Mutations in a minibinder designed against 4-hydroxybenzoyl-CoA thioesterase

The starting design was an 86-residue minibinder that lay with one strand along a strand of its target, 4-hydroxybenzoyl-CoA thioesterase from Alphaproteobacteria. Every structure and binding effect described here was computed, not measured.

Target sequence: MAHLMTVDVTFGDCDPAGIVFYPNIFRWMDAGFQKLLRPLGGHQKLCRDLDSLGLGLADAQAQFRSTIRDGDLLELHVSVEKWSARSVTLAYEGRVGERLAFEGREVRCLFIRGKDGIVAGDMNAFRERLEKAE

Starting design: GFDPFFSLFFFPFPVRFSRDGDDYFVDVDDRRLRFSPRDFGRTREVEVRKGNDRFRVSVRFERNGSFISISIRLTDSLRDRRFSLR

Modelled complex:
């Protein structure tokens, strides 16, 4: 299921030429993921409930197809692409009107403290909570 | 513009992005990686050690036609598949 987050792009998001400063694309993808967690009480509460150090990134990728400018309305579409036992893959599309401005993908893990270090925990409890809230 | 405090949550360490002119910077924990346009297509790897935890982080900027792609991947190559990324 796809979720929509909108961003009113302002000059503060941009370089001096009025073109979006590229790290904001990663910031917006992260924000889109964090918004999925709102019905579950947000990132920190969810991780406390699941006894986790964090729902963090194991992989992040972005392909920038065209510029986003000061004054644009960005529509970010967020979806779960794939579940595995220990990870979830998120897909992102950023659109300005009909124009696809960027594509992104993240792999996230439920990081937990194991006896020999940090490991990726079982995603099942997170998946069940997220699917129930949808 | 340059924003040294913007970061993504690559637990347990930060990854921060910035730009200065034609150069792109990715700070992985305390290591700064610089990518000029001539560095696109090169994969750079750094090792981050946090206590007994050891992580390998790969970073790549790539130009593909008119597109710029950025890939950042976290692996634990010495402890094999703890993150189940495949």

Binder residues Ile68, Ile70, Ile72 and Leu74 formed backbone hydrogen bonds with target Phe64, Ala62, Ala60 and Ala58, respectively. Binder Phe6 and Phe17 rested on the target helix containing Tyr22 and Phe26, while binder Arg19 and Asp53 formed salt bridges with target Asp15 and Arg113. Each variant was made from and compared with the template, the best design up to that point.

I68L altered a residue that lay against target Phe64 and hydrogen-bonded to its backbone. The change seemed to do nothing to predicted binding, and the template was retained. Leucine kept both interactions, suggesting that either aliphatic shape fitted.

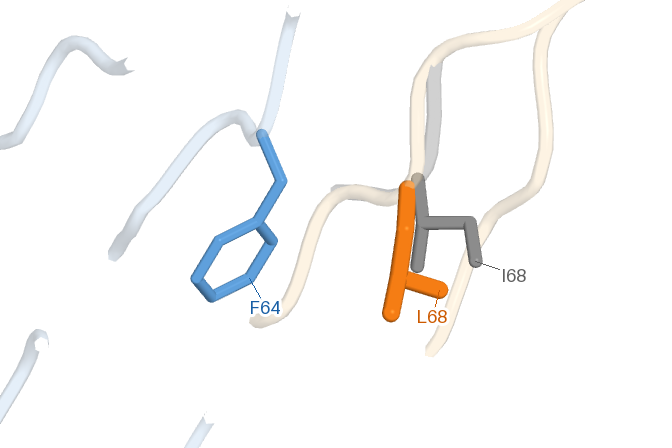
I68L beside target Phe64, with the old side chain gray, the new one orange and target residues blue. In every panel, a dashed line is a polar contact in that particular model; the text counts only contacts that most of the models share.

F17H+S18K+I70M+L74I changed Phe17 and Ile70, which both touched target Tyr22 and Phe26, Ser18, hydrogen-bonded to Tyr22, and Leu74, which touched Ala58. With these mutations, the binder's hold was expected to loosen. The pose shifted, and although Met70 kept isoleucine's contacts, His17 lost target Phe26, Lys18 the hydrogen bond and Ile74 the packing on Ala58. Reduced nonpolar contact may have contributed.

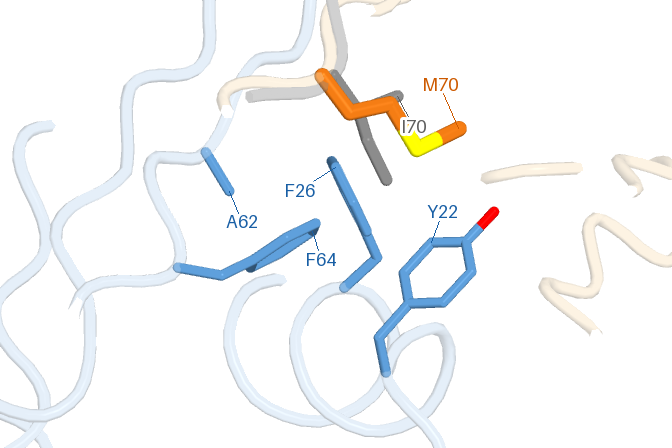
I70M with target Tyr22, Phe26, Ala62 and Phe64.

R82I replaced a loop residue that touched target Val119 and bonded to the backbone of Ala120. Predicted binding remained comparable, and the template stood. Ile82 made no lasting contact, so those interactions appeared dispensable.

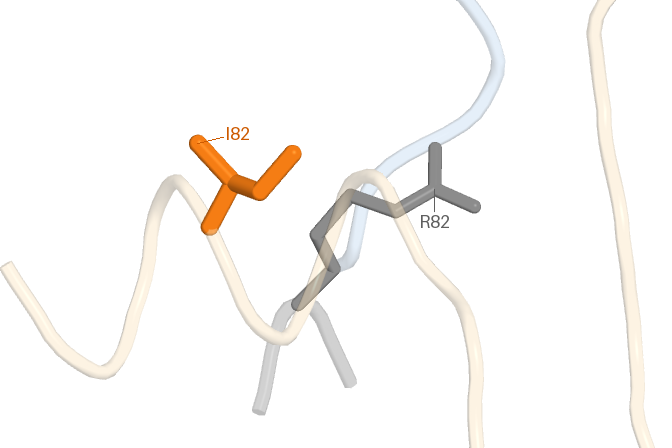
R82I, with the old binder overlaid on the new pose and no target residue near enough to draw.

In F6Y+L8F+D53I+F83L, the original Phe6 touched target Pro23 and Arg27, Leu8 grazed Arg27 and Asp30, Asp53 paired with Arg113, and Phe83 met Phe111. The combination probably impaired binding severely, according to the prediction. No reliable pose emerged, leaving the cause unresolved, although isoleucine could not have preserved the salt bridge.

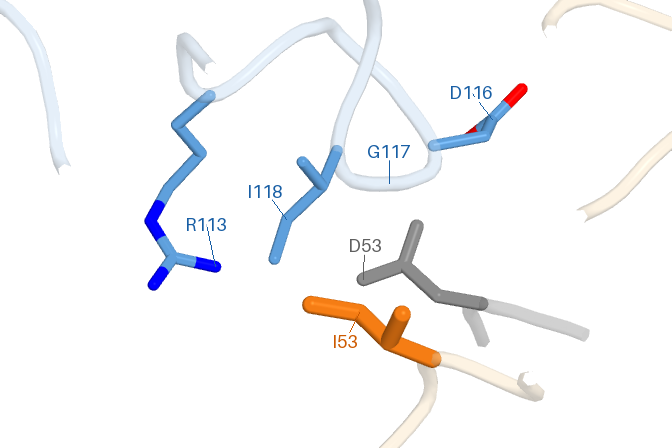
D53I with target Arg113, Asp116, Gly117 and Ile118.

I68S+S69A+I70D+S84H replaced both isoleucines touching target Phe64, along with Ser69, which grazed Ala62 and Gln63, and Ser84, which met Arg86. The changes seemed to hurt predicted binding. Ser68 and His84 had no stable contacts, Ala69 reached target Phe64, and Asp70 bonded to the backbone of Phe64 instead of Ala62. Polar side chains plausibly suited this aromatic patch poorly, letting the strand slip.

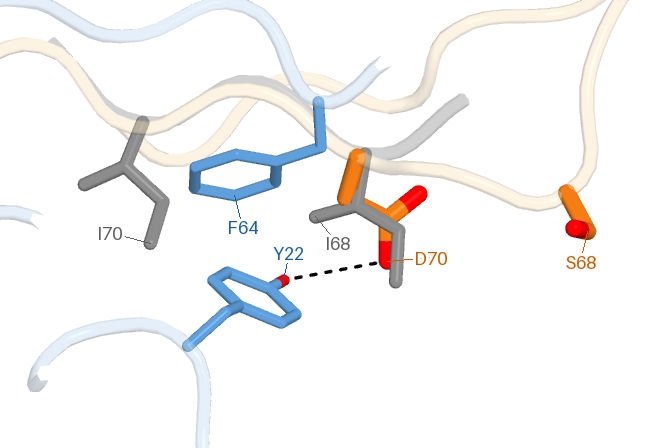
I70D and I68S with target Tyr22 and Phe64, the old binder overlaid on the new pose.

S71R changed a strand residue that rested on target Gln61. With arginine present, the hold was predicted to tighten, and this variant became the template. Arg71 kept that contact and formed a salt bridge with target Asp59, while binder Arg73 lost its own bridge to Asp59 and Ser18 its bond to target Tyr22. The long, positive side chain likely helped by lying along the glutamine while reaching the carboxylate.

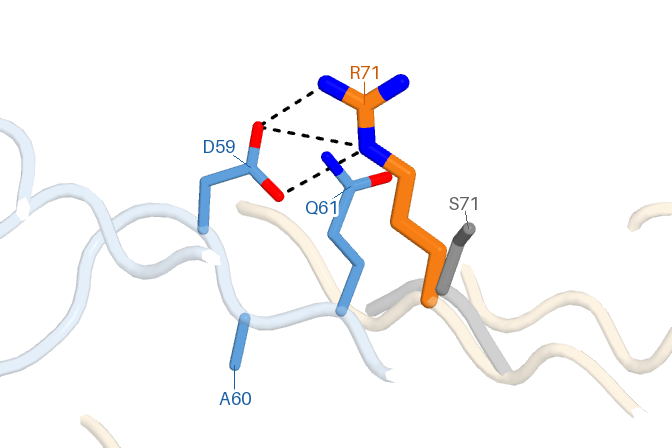
S71R with target Asp59, Ala60 and Gln61.

F2P+D3F+F11G+F67R altered Phe2 and Asp3, which lacked stable contacts, Phe11, which lay on target Leu57, Ala58 and Ala60, and Phe67, which touched Gln63 and Arg65. Modelled binding improved, and all four mutations joined S71R in the template. In a shifted pose, Pro2 remained free, Phe3 reached target Asp15 and Phe21, and Leu8 settled against target Phe26 and Leu57. Binder Phe9 and Gly11 now bonded to the Leu57 backbone in place of Phe10. Arg67 kept phenylalanine's contacts despite the like charge of target Arg65. Reseating of the N-terminal segment may explain the gain, but no single mutation could be credited.

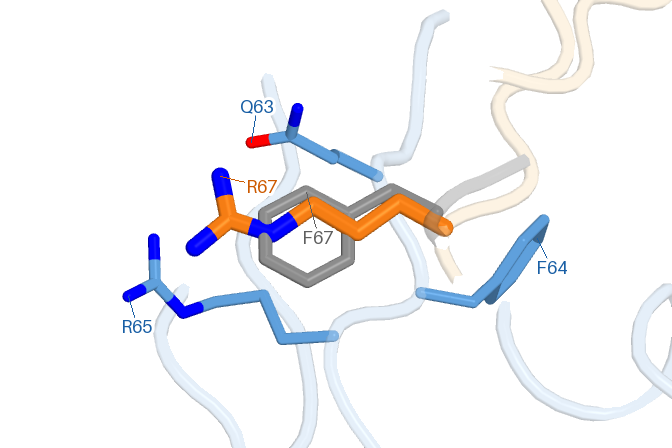
F67R with target Gln63, Phe64 and Arg65.

P4L+F6W+S69E+R71Q changed Pro4, which grazed target Gly12, Phe6, on Pro23 and Arg27, Ser69, on Gln63, and Arg71, paired with Asp59. The prediction was that it probably impaired binding greatly. Leu4 and Trp6 added contacts with target Phe21 and Phe26, respectively, Glu69 stayed on Gln63, and Gln71 offered Asp59 a hydrogen bond instead of a salt bridge. The lost charge pairing may have contributed, but the contacts did not explain so large a decline.

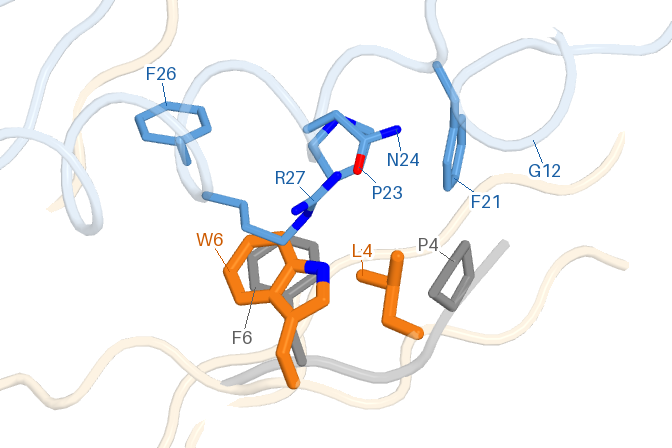
F6W and P4L with target Gly12, Phe21, Pro23, Asn24, Phe26 and Arg27.

L8F enlarged a residue lying against target Phe26, Asp30 and Leu57. The change seemed to hurt predicted binding badly. Phe8 lost target Asp30, and binder Phe9, Arg19 and Ile72 lost their respective links to target Leu57, Asp15 and Phe26. The rigid ring was probably too bulky for this space and displaced its neighbours.

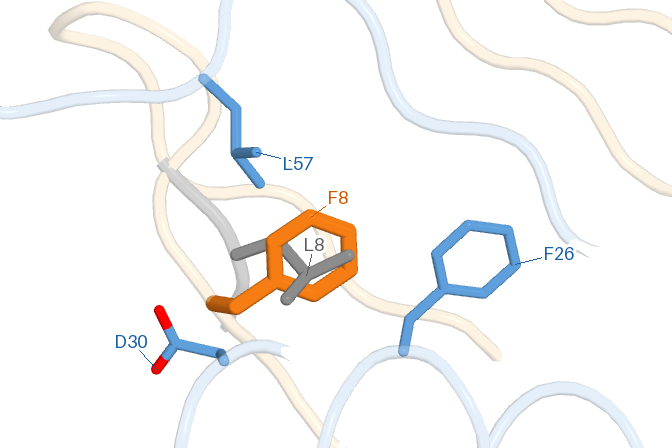
L8F with target Phe26, Asp30 and Leu57.

R31N+I68S+I70R+R71V replaced Arg31, which had no stable contact, Ile68, on target Tyr22 and Phe64, Ile70, on Phe26 and Phe64, and Arg71, paired with Asp59. With these present, the hold was expected to loosen greatly. Asn31 remained free, Ser68 only brushed target Phe64, and Arg70 touched Phe64 alone. Both strand residues lost their backbone bonds, and Val71 made no salt bridge. Nonpolar packing and charge pairing had apparently been removed together.

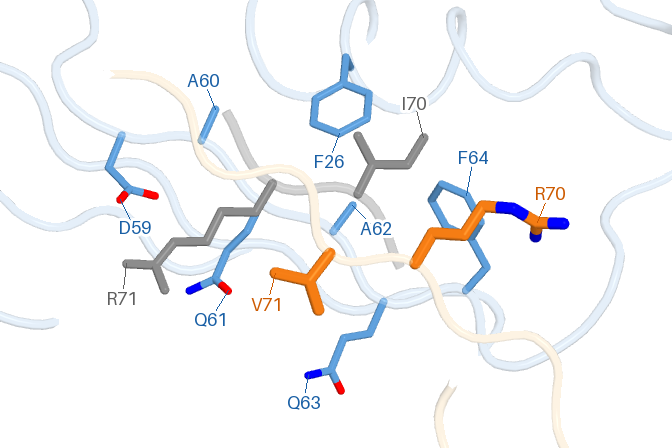
I70R and R71V with target Phe26 and the strand from Asp59 to Phe64.

R67F+I68S+S69F+I70P altered Arg67 and Ser69, both touching target Gln63, and the isoleucines bonded to target Phe64 and Ala62. Computed binding deteriorated sharply. Both new phenylalanines reached target Phe64 and Pro70 touched Tyr22 and Phe26, but the backbone bonds at binder positions 68 and 70 disappeared. Proline lacks an amide hydrogen and likely interrupted strand pairing.

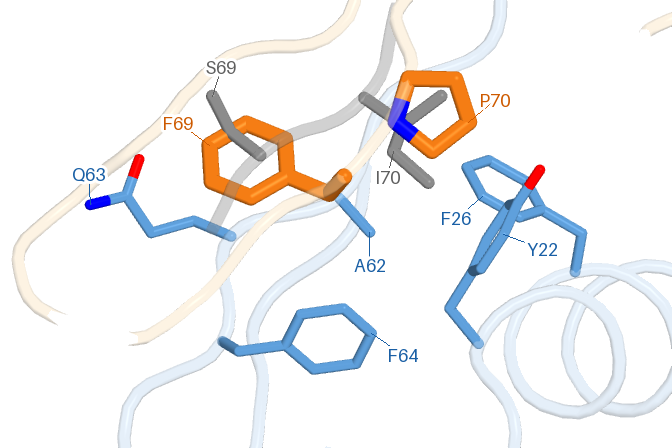
I70P and S69F with target Tyr22, Phe26, Ala62, Gln63 and Phe64.

S69L+I70D+R71S+L74M changed residues that met target Gln63, Phe26 and Phe64, Asp59 and Gln61, and Ala58 and Phe111, respectively. In the model, this probably impaired binding severely. The strand slid by two residues, so that Asp70 bonded to target Phe64 and Met74 to Ala60, while Leu69 touched Tyr22 and Phe64 and Ser71 lacked the salt bridge. As before, aspartate at position 70 accompanied a change of register, perhaps because it could not replace isoleucine's nonpolar packing.

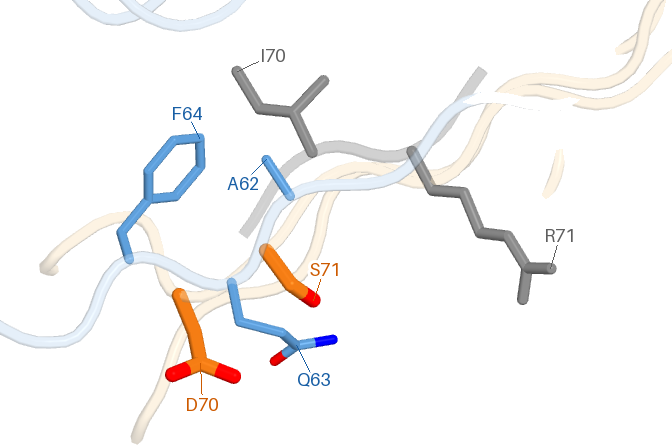
I70D and R71S with target Ala62, Gln63 and Phe64, the old binder overlaid on the new pose.

F6Y+L8F+F17W+D53T altered three residues on the target helix spanning Pro23 to Asp30, plus the partner of target Arg113. The changes seemed to hurt predicted binding greatly. Trp17 kept phenylalanine's contacts, but Tyr6 lost target Pro23, Phe8 retained only Leu57, and Thr53 lost the salt bridge. L8F had been damaging alone and may have accounted for much of the decline.

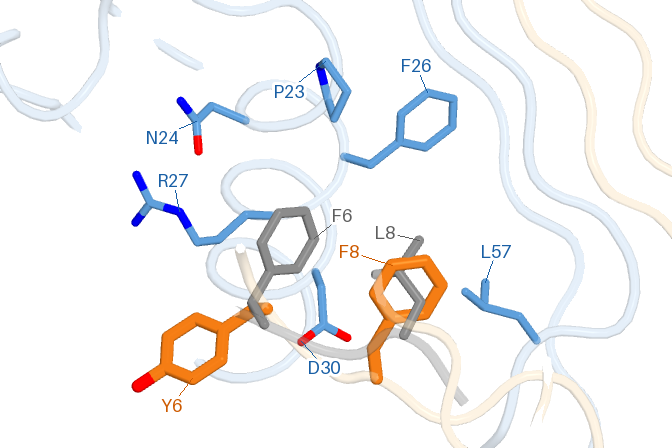
F6Y and L8F with target Pro23, Asn24, Phe26, Arg27, Asp30 and Leu57.

F55Y+I72P+F83H+L85F changed Phe55, which grazed target Ile118, Ile72, which touched Phe26 and bonded to Ala60, Phe83, on Phe111 and Ala120, and Leu85, on Ala58. With this set, a much looser hold was predicted. The pose was too uncertain to assign contacts, though proline in the pairing strand was again a plausible cause.

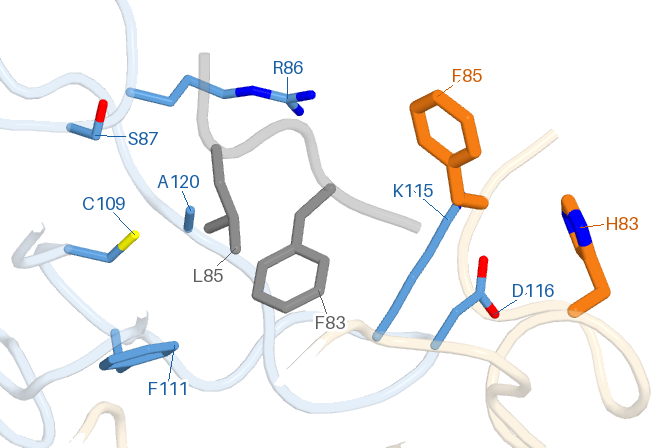
L85F and F83H near target Arg86, Cys109, Phe111 and Ala120, the variant overlaid on the earlier pose.

F3W enlarged the ring resting on target Asp15 and Phe21. Modelled binding remained comparable, and the template was kept. Trp3 only skimmed Phe21, while binder Phe17 and Tyr24 gained contact with target Tyr22, possibly offsetting the loss.

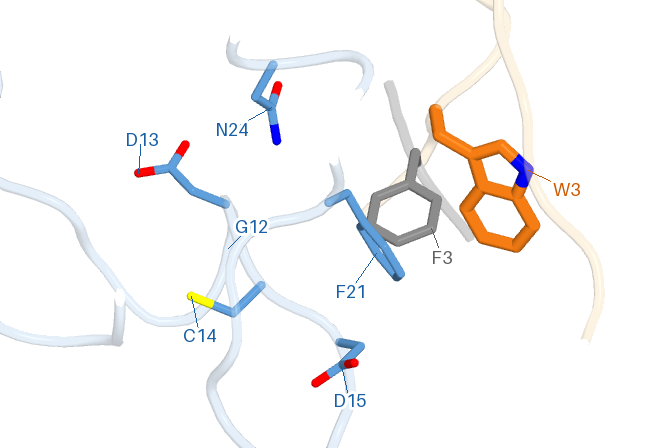
F3W with target Gly12, Asp13, Cys14, Asp15, Phe21 and Asn24.

S84F replaced a loop residue in marginal contact with target Arg86. It probably made no difference to predicted binding and was not adopted. Phe84 reached target Ala58 and Val107, but binder Arg19 lost target Asp15 and Phe21, so gains and losses may have cancelled.

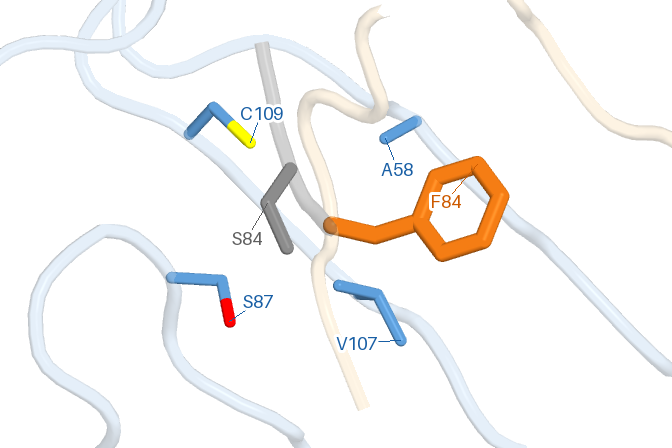
S84F with target Ala58, Ser87, Val107 and Cys109, the old binder overlaid on the new pose.

F9L+D53Q+I70Y+I72D changed Phe9, bonded to the backbone of target Leu57, Asp53, paired with Arg113, and the two isoleucines touching Phe26. The changes seemed to hurt predicted binding. In a different pose, Leu9 kept its bond, Gln53 lost the salt bridge, Tyr70 moved to target Ala58 and Phe111, and Asp72 made no stable contact. Loss of the aliphatic pair may have released the strand from its register.

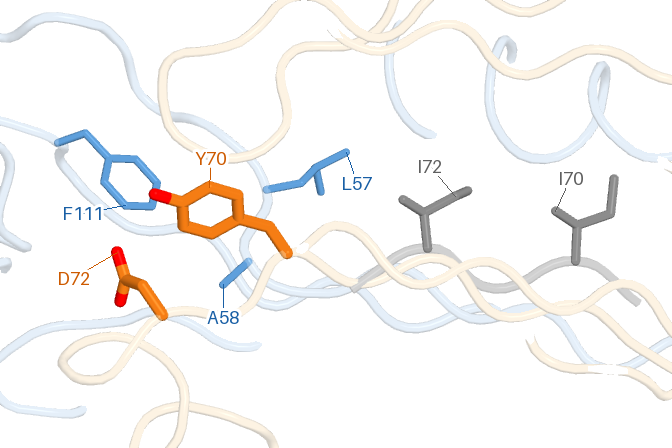
I70Y and I72D with target Leu57, Ala58 and Phe111, the old binder overlaid on the new pose.

The best design overall carried F2P+D3F+F11G+F67R+S71R. It had a confidently modelled interface and was predicted to bind far better than the starting design.

Final design: GPFPFFSLFFGPFPVRFSRDGDDYFVDVDDRRLRFSPRDFGRTREVEVRKGNDRFRVSVRFERNGSRISIRIRLTDSLRDRRFSLR

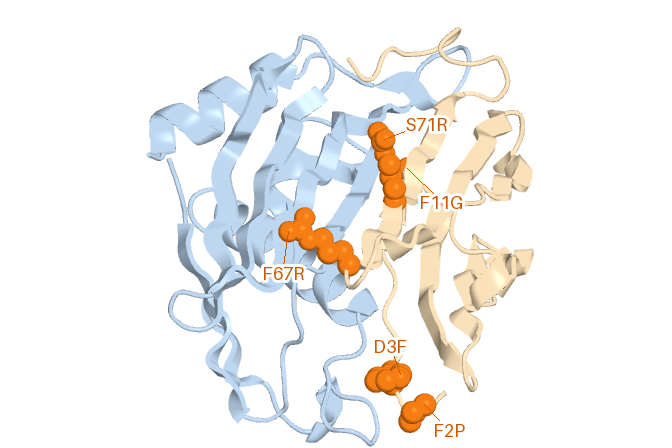
The final complex, with the target pale blue, the binder pale orange and side chains differing from the start as orange spheres.

The predictions favored a binder strand paired with target Ala58 to Phe64, carrying aliphatic side chains at positions 68, 70, 72 and 74 toward target Tyr22, Phe26, Ala58, Phe64 and Phe111. They also favored arginine at binder position 71, facing target Asp59, and leucine at position 8, between target Phe26 and Leu57. The best design further bonded Phe9 and Gly11 to the target's Leu57 backbone, set Phe6 and Phe17 against its helix, and paired Asp53 with its Arg113, although these features were not tested singly. Binder positions 3, 82 and 84 each tolerated a substitution, and extra contact alone did not ensure a predicted gain. The clearest feature to avoid was phenylalanine at position 8. Proline or charged residues at 70 or 72, serine at 68, and replacement of Asp53 or Arg71 were also disfavored, though only in combination with other mutations.